# Antibody variants against a TfoX/Sxy family protein

The target is a TfoX/Sxy family protein from Anaerolineales bacterium.

Target sequence: MALDEMYRNEVMGQLELVLPDVHDRKMFGGLGIYSETWFFALITSGNVLHFKVDDSSRAEYEARGMPRFEHMSYYRVPDEVLGDLEQLRGWAETAVSVAKRSRKKGK

Starting antibody, heavy and light variable domains, each chain numbered sequentially: VH: QVQLVQSGAEVKKPGSSVKVSCKASGGDFDDYEMSWVRQAPGQGLEWMGGIVMEVGFTNYAQKFQGRVTITADESTSTAYMELSSLRSEDTAVYYCARSDDETEGPEFWGQGTLVTVSS VL: DIVMTQSPDSLAVSLGERATINCKSSQSLYDSLDNKDELAWYQQKPGQPPKLLIYWGKNRASGVPDRFSGSGSGTDFTLTISSLQAEDVAVYYCQQIVESPYTFGQGTKVEIK

Co-folded model of the target and the binder:
């Protein structure tokens, strides 16, 4: 299934309200999503938003039964979060922080 | 000028694994996608999977899920493809190919690595 | 998976004549996000890796002679070689880049008649 333009536009529009310099790139039929230089999220070809997760944030996803995307440390964002800008800001900022921690030094 | 140089040909026994390397040089240092495509003797091209080099995000064709592992070493600009549980049908030339934002499709191709699986 | 079907499987053309290769996909390759058809054409000569000829259905890649052109949209695409040269003897592949796995057509062998 190809990416849905309306879904992509809705997600990007909301993320732009809560994070600086949000942009995307096509990746394998889905979208990788960045804030500034930080790759923190993806939309799969099935039109499902996922955020980058590490040990600091995993529990909140698992508590809500959100699945992990295949072998990568990205988890489905709950629909309730995507529908609430205050929650979205918190969850998105955490995902960006995870992305910053996982980057190699000096790059 | 982007160049992709792959490791040399290999002869493997059924049930073993192979790991092919692909070193990228030249071009801009922007993040990019590296795909792995194979071609059995006298056959067409078959996409196996790929990796976004800087971030390490991978995607595999379902046919190879569980047998293929694609990795990258950003510091050396080298991608790796490992295929396990080899069988004679895996005899093929394995190519790496780089896709940049400009064309979105594989534009730069390695020279190919012949992997022969025989008992 | 998106199935890519090329026709013909092989084609013999006299030097200087037009060669036409068709590629049909099982789904539309149009991407409304970029307003482009996500289809590529490749040339492969014996013993060599594939070479990108056309991207986004109709754009020639750098260094590709202007006798090569791509046309079509949606599910039906055509590669045309307006005046076949001896060095154009090769196998030609189409590929969709809409969704993983990025499938190829079965190939079309072009020969001198």
């Amino acid at each position: 299934m190809a990416l849905d333009e309306m879904y992509r536009n809705e997600v990007m529009g909301q993320l732009e309200l809560v994070l600086p310099d949000v942009h995307d790139r096509k990746m394998f039929g889905g979208l990788g999503i960045y804030s500034e230089t930080w790759f923190f999220a993806l939309i799969t070809s099935g039109n499902v938003l996922h955020f980058k997760v590490d040990d600091s944030s995993r529990a909140e996803y698992e508590a809500r039964g959100m699945p992990r995307f295949e072998h990568m440390s990205y988890y489905r964002v709950p629909d309730e979060v995507l529908g609430d800008l205050e929650q979205l800001r918190g969850w998105a900022e955490t995902a960006v922080s995870v992305a910053k921690r996982s980057r190699k030094k000096g790059k | 000028q982007v160049q992709l140089v792959q490791s040399g040909a290999e002869v493997k026994k059924p049930g073993s694994s192979v790991k092919v390397s692909c070193k990228a040089s030249g071009g801009d240092f922007d993040d990019y996608e590296m795909s792995w495509v194979r071609q059995a003797p006298g056959q067409g091209l078959e996409w196996m999977g790929g990796i976004v080099m800087e971030v390490g995000f991978t995607n595999y064709a379902q046919k190879f899920q569980g047998r293929v592992t694609i990795t990258a070493d950003e510091s050396t600009s080298t991608a790796y493809m490992e295929l396990s549980s080899l069988r004679s049908e895996d005899t093929a030339v394995y190519y790496c190919a780089r896709s940049d934002d400009e064309t979105e499709g594989p534009e730069f191709w390695g020279q190919g690595t012949l992997v022969t699986v025989s008992s | 998976d998106i199935v890519m079907t090329q026709s013909p499987d092989s084609l013999a053309v006299s030097l200087g004549e037009r060669a036409t290769i068709n590629c049909k996909s099982s789904q539309s390759l149009y991407d409304s996000l970029d307003n482009k058809d996500e289809l590529a054409w490749y040339q492969q000569k014996p013993g060599q890796p594939p070479k990108l000829l056309i991207y986004w259905g109709k754009n020639r890649a750098s260094g590709v002679p202007d006798r090569f052109s791509g046309s079509g949209s949606g599910t039906d695409f055509t590669l045309t070689i307006s005046s076949l040269q001896a060095e154009d003897v090769a196998v030609y592949y189409c590929q969709q880049i809409v969704e993983s796995p990025y499938t190829f057509g079965q190939g079309t062998k072009v020969e001198i008649k």

Every structure here is a computed model, and whether a swap helped, hurt or left binding unchanged was likewise judged by computation, not measured.

## 1. Heavy-chain V55→I / F57→R, light-chain Y102→W

Two swaps fell in CDR-H2. Heavy-chain V55 lay against the target's F39, and heavy-chain F57 filled a greasy patch formed by F28, L42, F69 and M72. In CDR-L3, light-chain Y102 rested on F28 and hydrogen-bonded to the backbone of F28 and G29.

The variant was predicted to bind more weakly, so the starting design remained the parent. I55 added contact with M27, but R57 kept only M72, and W102 kept F28 without the hydrogen bonds. A charged arginine probably suits this nonpolar patch poorly, though the three swaps were not separated.

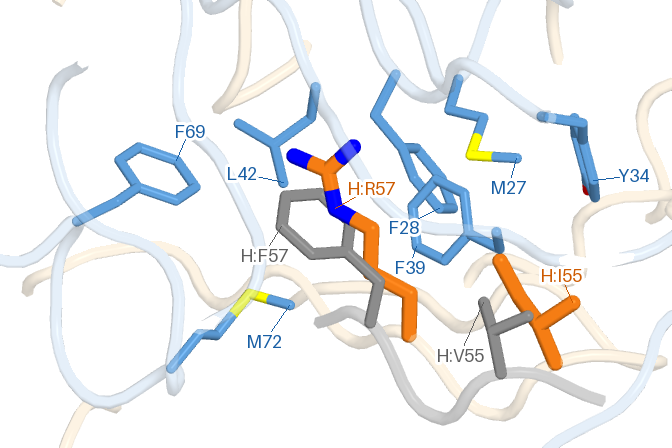
Close-up of heavy-chain V55→I and F57→R beside target F28, F39, L42, F69 and M72, with the old side chains gray, the new ones orange and the target's residues blue. Only one of the repeated predictions is pictured each time, with dashes for its possible hydrogen bonds; the text goes by what most predictions agree on, which may be fewer bonds.

## 2. Heavy-chain N59→D, light-chain L33→V

Heavy-chain N59, in CDR-H2, lay against the target's F28. Light-chain L33, in CDR-L1, touched L3, E5 and R8.

By the model, this variant was less likely to bind, and the parent was kept. D59 still met F28 but now sat close to the target's E70, while V33 lost lasting contact with the target. Light-chain E99 also lost its hydrogen bond to the backbone of M1. Repulsion between the acids at D59 and E70 may have contributed.

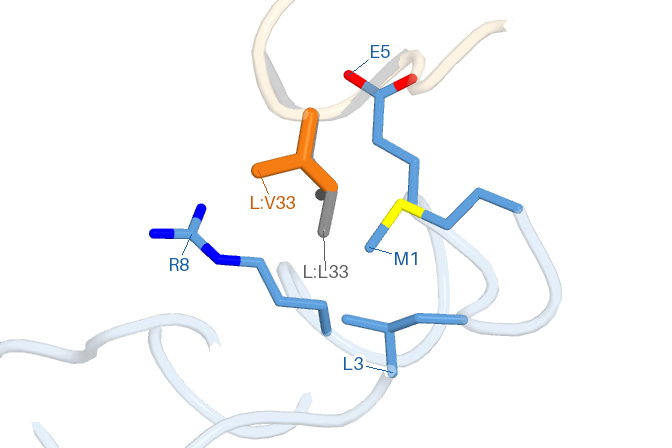
Close-up of light-chain L33→V beside target L3, E5 and R8.

## 3. Heavy-chain V55→I, light-chain D31→K

Heavy-chain V55 again started against the target's F39. Light-chain D31, in CDR-L1, formed a salt bridge with K26.

The variant was predicted to bind about as well as the parent, which stayed in place. I55 reached M27 as well as F39. K31 only grazed A2 and G29, and the salt bridge from light-chain E38 to K26 disappeared too, as did the hydrogen bond from heavy-chain D31 to Y34. The contacts alone do not explain why these losses cost so little.

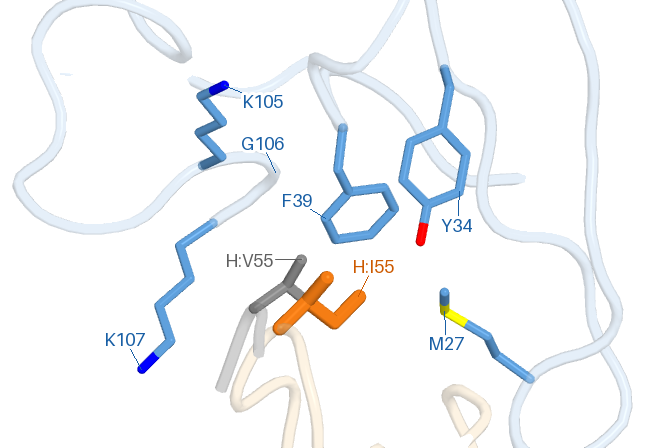
Close-up of heavy-chain V55→I beside target M27, Y34 and F39.

## 4. Heavy-chain E33→V, light-chain D31→K / Y102→F

Heavy-chain E33, in CDR-H1, lay against the target's F28. Light-chain D31 was salt-bridged to K26, and light-chain Y102 combined contact with F28 and hydrogen bonds to the backbone of F28 and G29.

This variant was expected to be a stronger binder, and its three swaps were carried forward in a new parent. V33 and F102 both kept F28, while K31 merely brushed G29. In CDR-H3, heavy-chain E102 gained contact with M27 and a hydrogen bond to the backbone of F28, and T103 met K26. Light-chain E38 lost its salt bridge to K26. Nonpolar V33 probably suits F28 better than a charged glutamate, but the gain belongs to the set.

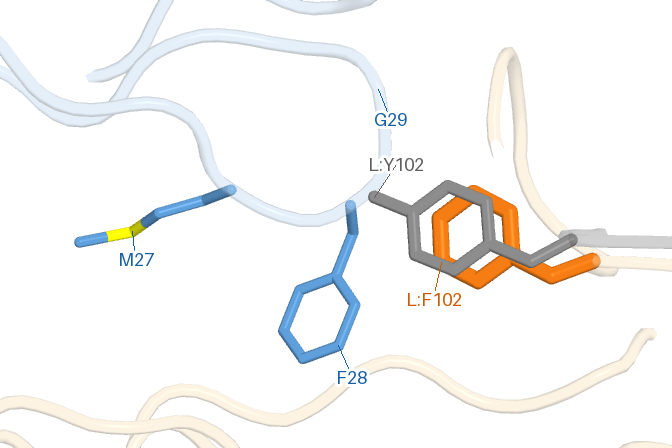
Close-up of light-chain Y102→F beside target M27, F28 and G29.

## 5. Heavy-chain F57→L, light-chain S100→M

In the new parent, heavy-chain F57 touched the target's F28, F39, L42, F69, M72 and Y74. Light-chain S100, in CDR-L3, only skimmed F28.

The variant was predicted to bind much more weakly, and the parent stood. L57 kept every one of those contacts except F69, and M100 settled against F28, but framework residue W47 of the heavy chain lost F28. Leucine is nonpolar but lacks an aromatic ring, which may matter in a patch this rich in aromatics.

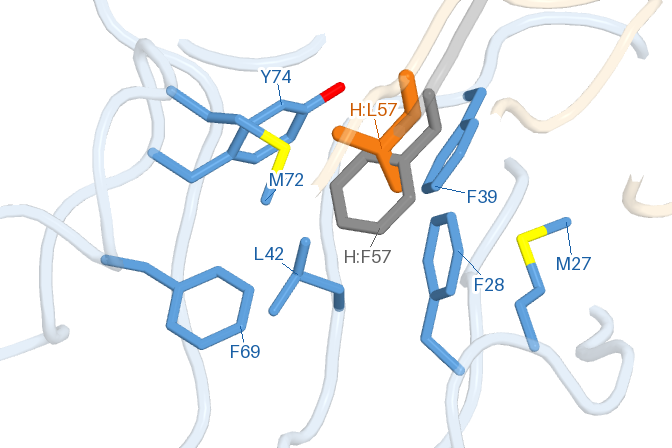
Close-up of heavy-chain F57→L beside target F28, F39, L42, F69, M72 and Y74.

## 6. Heavy-chain V52→T, light-chain L33→F

Heavy-chain V52, in CDR-H2, touched the target's M27 and F28. Light-chain L33 lay against E5, R8 and L31.

By the score this variant was far inferior, leaving the parent unchanged. T52 kept M27 but lost F28, while F33 held its old contacts and added L3. Elsewhere on the heavy chain, W47 lost F28, and F57 lost F39 and Y74. Threonine's polar group is probably a poorer match for F28 than valine, although F33 may share the blame.

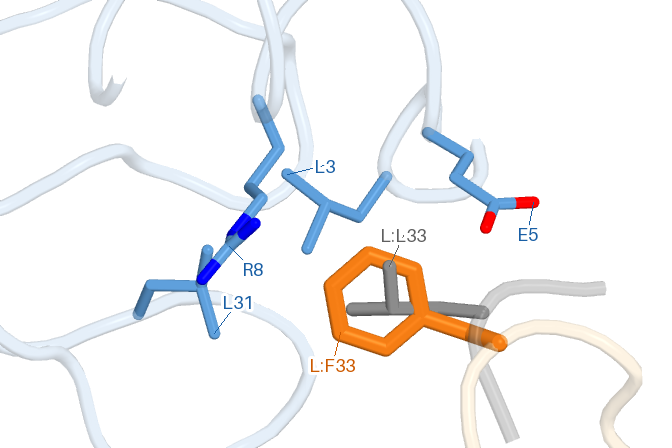
Close-up of light-chain L33→F beside target L3, E5, R8 and L31.

## 7. Heavy-chain E102→D, light-chain E99→D

Heavy-chain E102, in CDR-H3, lay against the target's M27 and hydrogen-bonded to the backbone of F28. Light-chain E99, in CDR-L3, made slight contact with G29.

No clear change in binding was predicted, and the parent was retained. D102 formed a salt bridge with R25 and used its own backbone to hydrogen-bond to K26. D99 made only light contacts. The salt bridge to K26 passed from light-chain D34 to E38. Both swaps kept the negative charge, which may be why little changed.

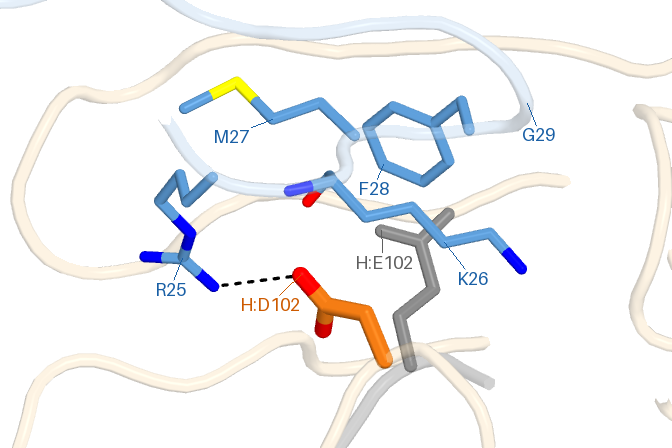
Close-up of heavy-chain E102→D beside target R25, K26, M27, F28 and G29.

## 8. Heavy-chain V55→I / E102→G

Heavy-chain V55 touched the target's F39. Heavy-chain E102 again met M27 and the backbone of F28.

The variant was, by the model, much less likely to bind, and the parent was kept. I55 gained M27 and Y34, but G102 held no lasting contact. F57 lost F69, T58 lost its hydrogen bond to H71, and Q65 replaced Y60 against H71. Glycine has no side chain to replace glutamate's contacts, a likely part of the loss.

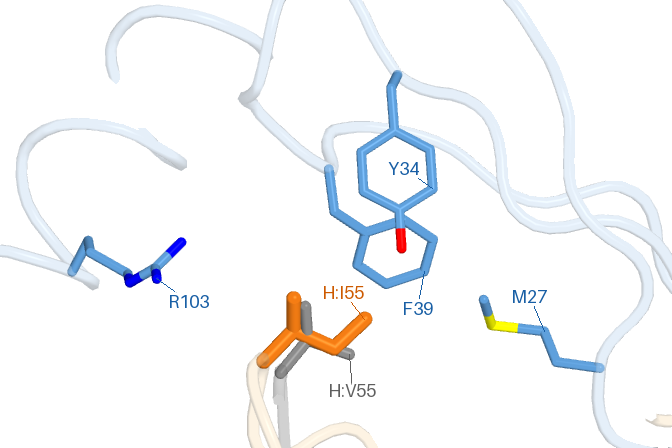
Close-up of heavy-chain V55→I beside target M27, Y34 and F39.

## 9. Heavy-chain G50→S, light-chain D34→Y

Heavy-chain G50, in CDR-H2, just grazed the target's F28. Light-chain D34, in CDR-L1, formed a salt bridge with K26.

This variant was expected to be a far weaker binder, so neither swap was carried forward. The antibody sat differently on the target. S50 had no lasting contact, and Y34 still touched K26 but without the salt bridge, which heavy-chain E104 supplied instead. W47 lost F28, and T58 and Y60 lost H71. Tyrosine cannot replace aspartate's charge opposite a lysine, but the shift may owe as much to S50.

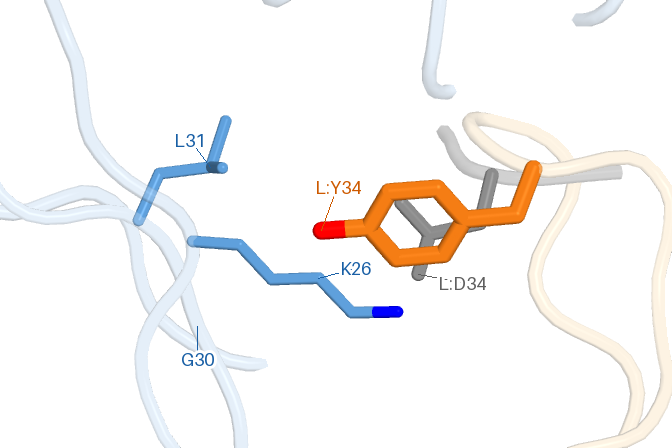
Close-up of light-chain D34→Y beside target K26, G30 and L31, with the old binder laid onto the new pose.

## 10. Heavy-chain D31→N / V55→I, light-chain L33→V

Heavy-chain D31, in CDR-H1, was salt-bridged to the target's R25. Heavy-chain V55 lay against F39, and light-chain L33 against E5, R8 and L31.

Binding was predicted to be worse, and the parent held. N31 hydrogen-bonded to R25 but could not form a salt bridge. I55 added M27, while V33 kept only E5. Losing the negative charge opposite R25 is a plausible cause, not an isolated one.

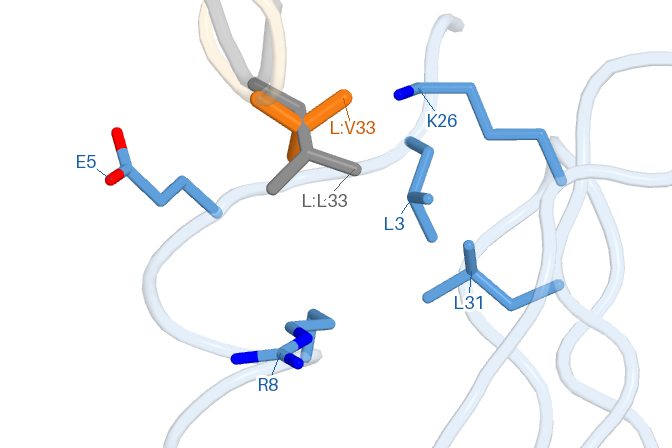
Close-up of light-chain L33→V beside target L3, E5, R8 and L31.

## 11. Heavy-chain T58→H, light-chain V98→N

Heavy-chain T58, in CDR-H2, hydrogen-bonded to the target's H71. Light-chain V98, in CDR-L3, barely met G29.

The variant was predicted to bind less tightly than the parent, which remained. H58 moved to M72 and gave up the hydrogen bond, and Y60 also lost H71. N98 touched G29 as slightly as before. The lost polar contact with H71 probably mattered.

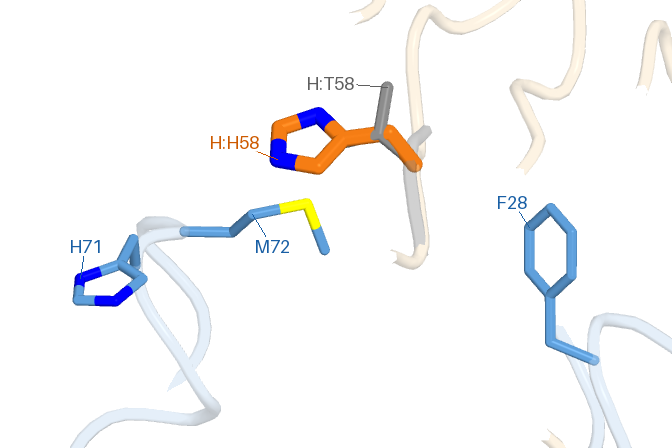
Close-up of heavy-chain T58→H beside target F28, H71 and M72.

## 12. Heavy-chain N59→D / T103→D

Heavy-chain N59 lay against the target's F28, and heavy-chain T103, in CDR-H3, against K26.

By the score, the variant was far inferior to the parent, which was kept. D103 gained a salt bridge with K26, and D59 kept F28 but again sat near E70. Light-chain D34 lost some of its contact with K26. Repulsion between D59 and E70 may have outweighed the new salt bridge.

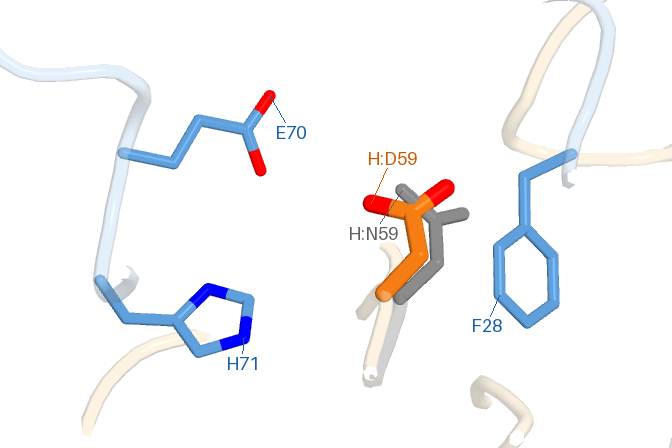
Close-up of heavy-chain N59→D beside target F28, E70 and H71.

## 13. Heavy-chain G105→S, light-chain L33→V

Heavy-chain G105, in CDR-H3, had no lasting contact with the target. Light-chain L33 touched E5, R8 and L31.

The variant was predicted to bind better, and both swaps entered a new parent. S105 still made no lasting contact, while V33 rested on L3 and R8. Nearby, heavy-chain E102 exchanged its contacts with M27 and F28 for a backbone hydrogen bond to K26; E104 now met K26, and T103 no longer did. These exchanges do not clearly explain the gain.

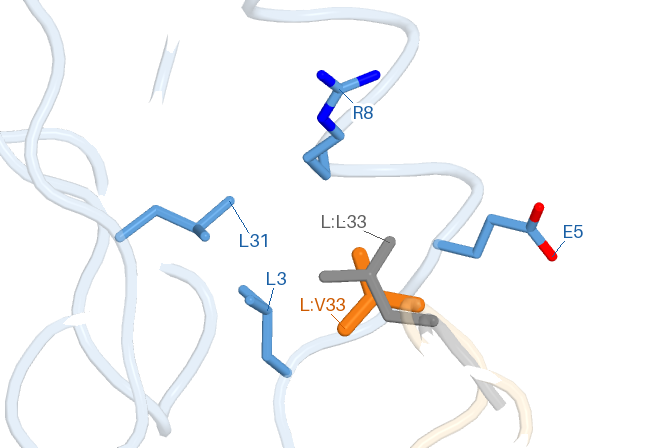
Close-up of light-chain L33→V beside target L3, E5, R8 and L31.

## 14. Heavy-chain G50→I / V52→D / N59→F

All three positions lie in CDR-H2. Heavy-chain G50 skimmed the target's F28, V52 touched M27 and F28, and N59 combined contact with F28 and a hydrogen bond to E70.

This variant was expected to be a much weaker binder, and the parent stayed. I50 pressed on F28, D52 gained a salt bridge with R25 but lost M27, and F59 touched F28, F69 and E70 without the hydrogen bond. W47 lost F28, and F57 traded F39 for M27. A charge at position 52, beside nonpolar M27 and F28, is one likely problem among three swaps.

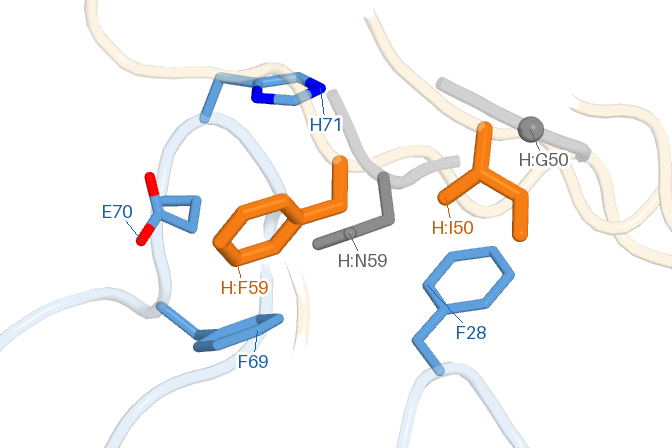
Close-up of heavy-chain G50→I and N59→F beside target F28, F69, E70 and H71.

## 15. Heavy-chain Y32→L, light-chain W56→F

Heavy-chain Y32, in CDR-H1, only brushed the target's R25, and light-chain W56, in CDR-L2, only brushed K26.

The model rated this variant much less likely to bind, and the parent was retained. Both new residues lost lasting contact. Heavy-chain D31 pressed closer to R25 and E104 gained a salt bridge with K26, but E102 lost its backbone hydrogen bond to K26. Such modest changes do not account for so large a drop.

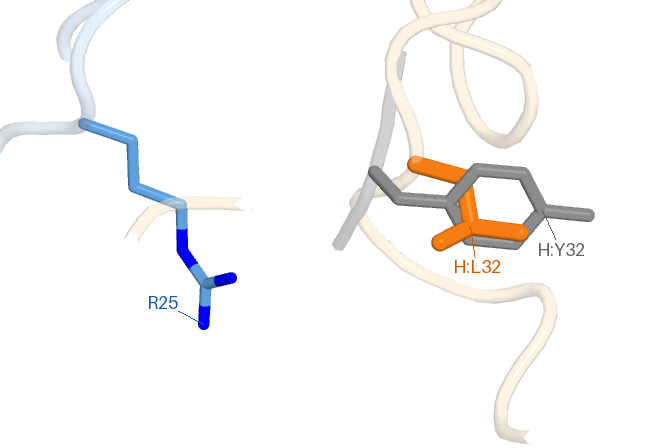
Close-up of heavy-chain Y32→L beside target R25.

## 16. Heavy-chain I51→M / E102→Q, light-chain V33→G

Heavy-chain I51, in CDR-H2, grazed the target's F28, and E102 hydrogen-bonded to K26 through its backbone. Light-chain V33 lay against L3 and R8.

The variant was predicted to bind far more weakly, so the parent stood. M51 and Q102 kept those contacts, but G33 only grazed E5, and neighboring S32 lost its hydrogen bond to the E5 backbone. Heavy-chain F57 gained M27, and E104 a hydrogen bond to the F28 backbone. Glycine's missing side chain probably weakened this edge of the interface.

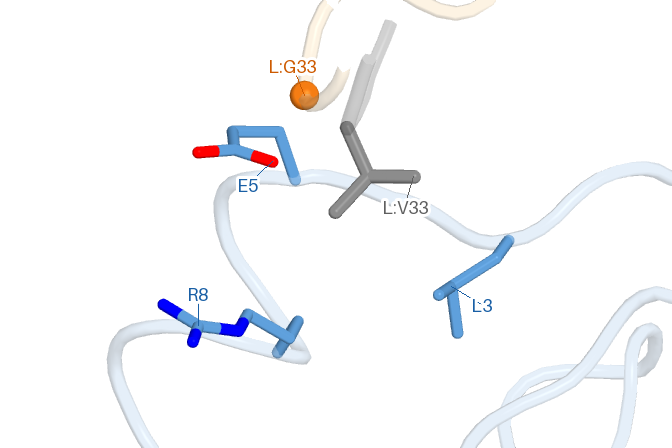
Close-up of light-chain V33→G beside target L3, E5 and R8.

## The best design

The best design was the variant from section 13, with heavy-chain E33→V / G105→S and light-chain D31→K / L33→V / Y102→F. It was predicted to bind far better than the starting antibody.

Final antibody, heavy and light variable domains: VH: QVQLVQSGAEVKKPGSSVKVSCKASGGDFDDYVMSWVRQAPGQGLEWMGGIVMEVGFTNYAQKFQGRVTITADESTSTAYMELSSLRSEDTAVYYCARSDDETESPEFWGQGTLVTVSS VL: DIVMTQSPDSLAVSLGERATINCKSSQSLYKSVDNKDELAWYQQKPGQPPKLLIYWGKNRASGVPDRFSGSGSGTDFTLTISSLQAEDVAVYYCQQIVESPFTFGQGTKVEIK

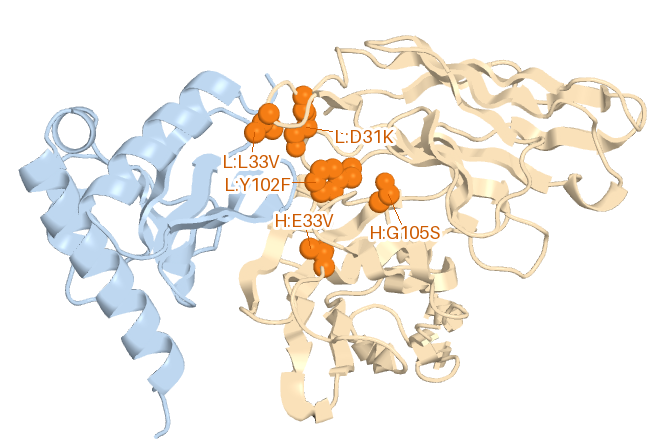
The whole final complex, with the target pale blue, the binder pale orange and the side chains that differ from the start shown as orange spheres.

## What this target wants from a binder

The predictions favor a nonpolar heavy-chain center. F57 should stay a large aromatic over F28, F39, L42, F69, M72 and Y74, since variants with arginine or leucine there did worse. V52 suits M27 and F28; threonine and aspartate both appeared in much weaker variants. V55 is enough against F39, as isoleucine's extra contact with M27 never came with a gain. Valine at position 33 fits F28, and G50 is best left alone.

Around that center, charge and polarity should match the target. Heavy-chain D31 and D101 face R25, and light-chain D34 and E38 face K26. At heavy-chain 102, aspartate was tolerated, while glycine and glutamine came with large losses. T58 suits H71, and N59 suits E70; an acid at 59 should be avoided.

On the light chain, lysine at 31 was tolerated and phenylalanine at 102 suits F28. Position 33 favors a mid-sized aliphatic: valine's record was mixed, but phenylalanine and glycine accompanied much weaker predictions. Because most swaps were tested together, these remain preferences, not proven rules.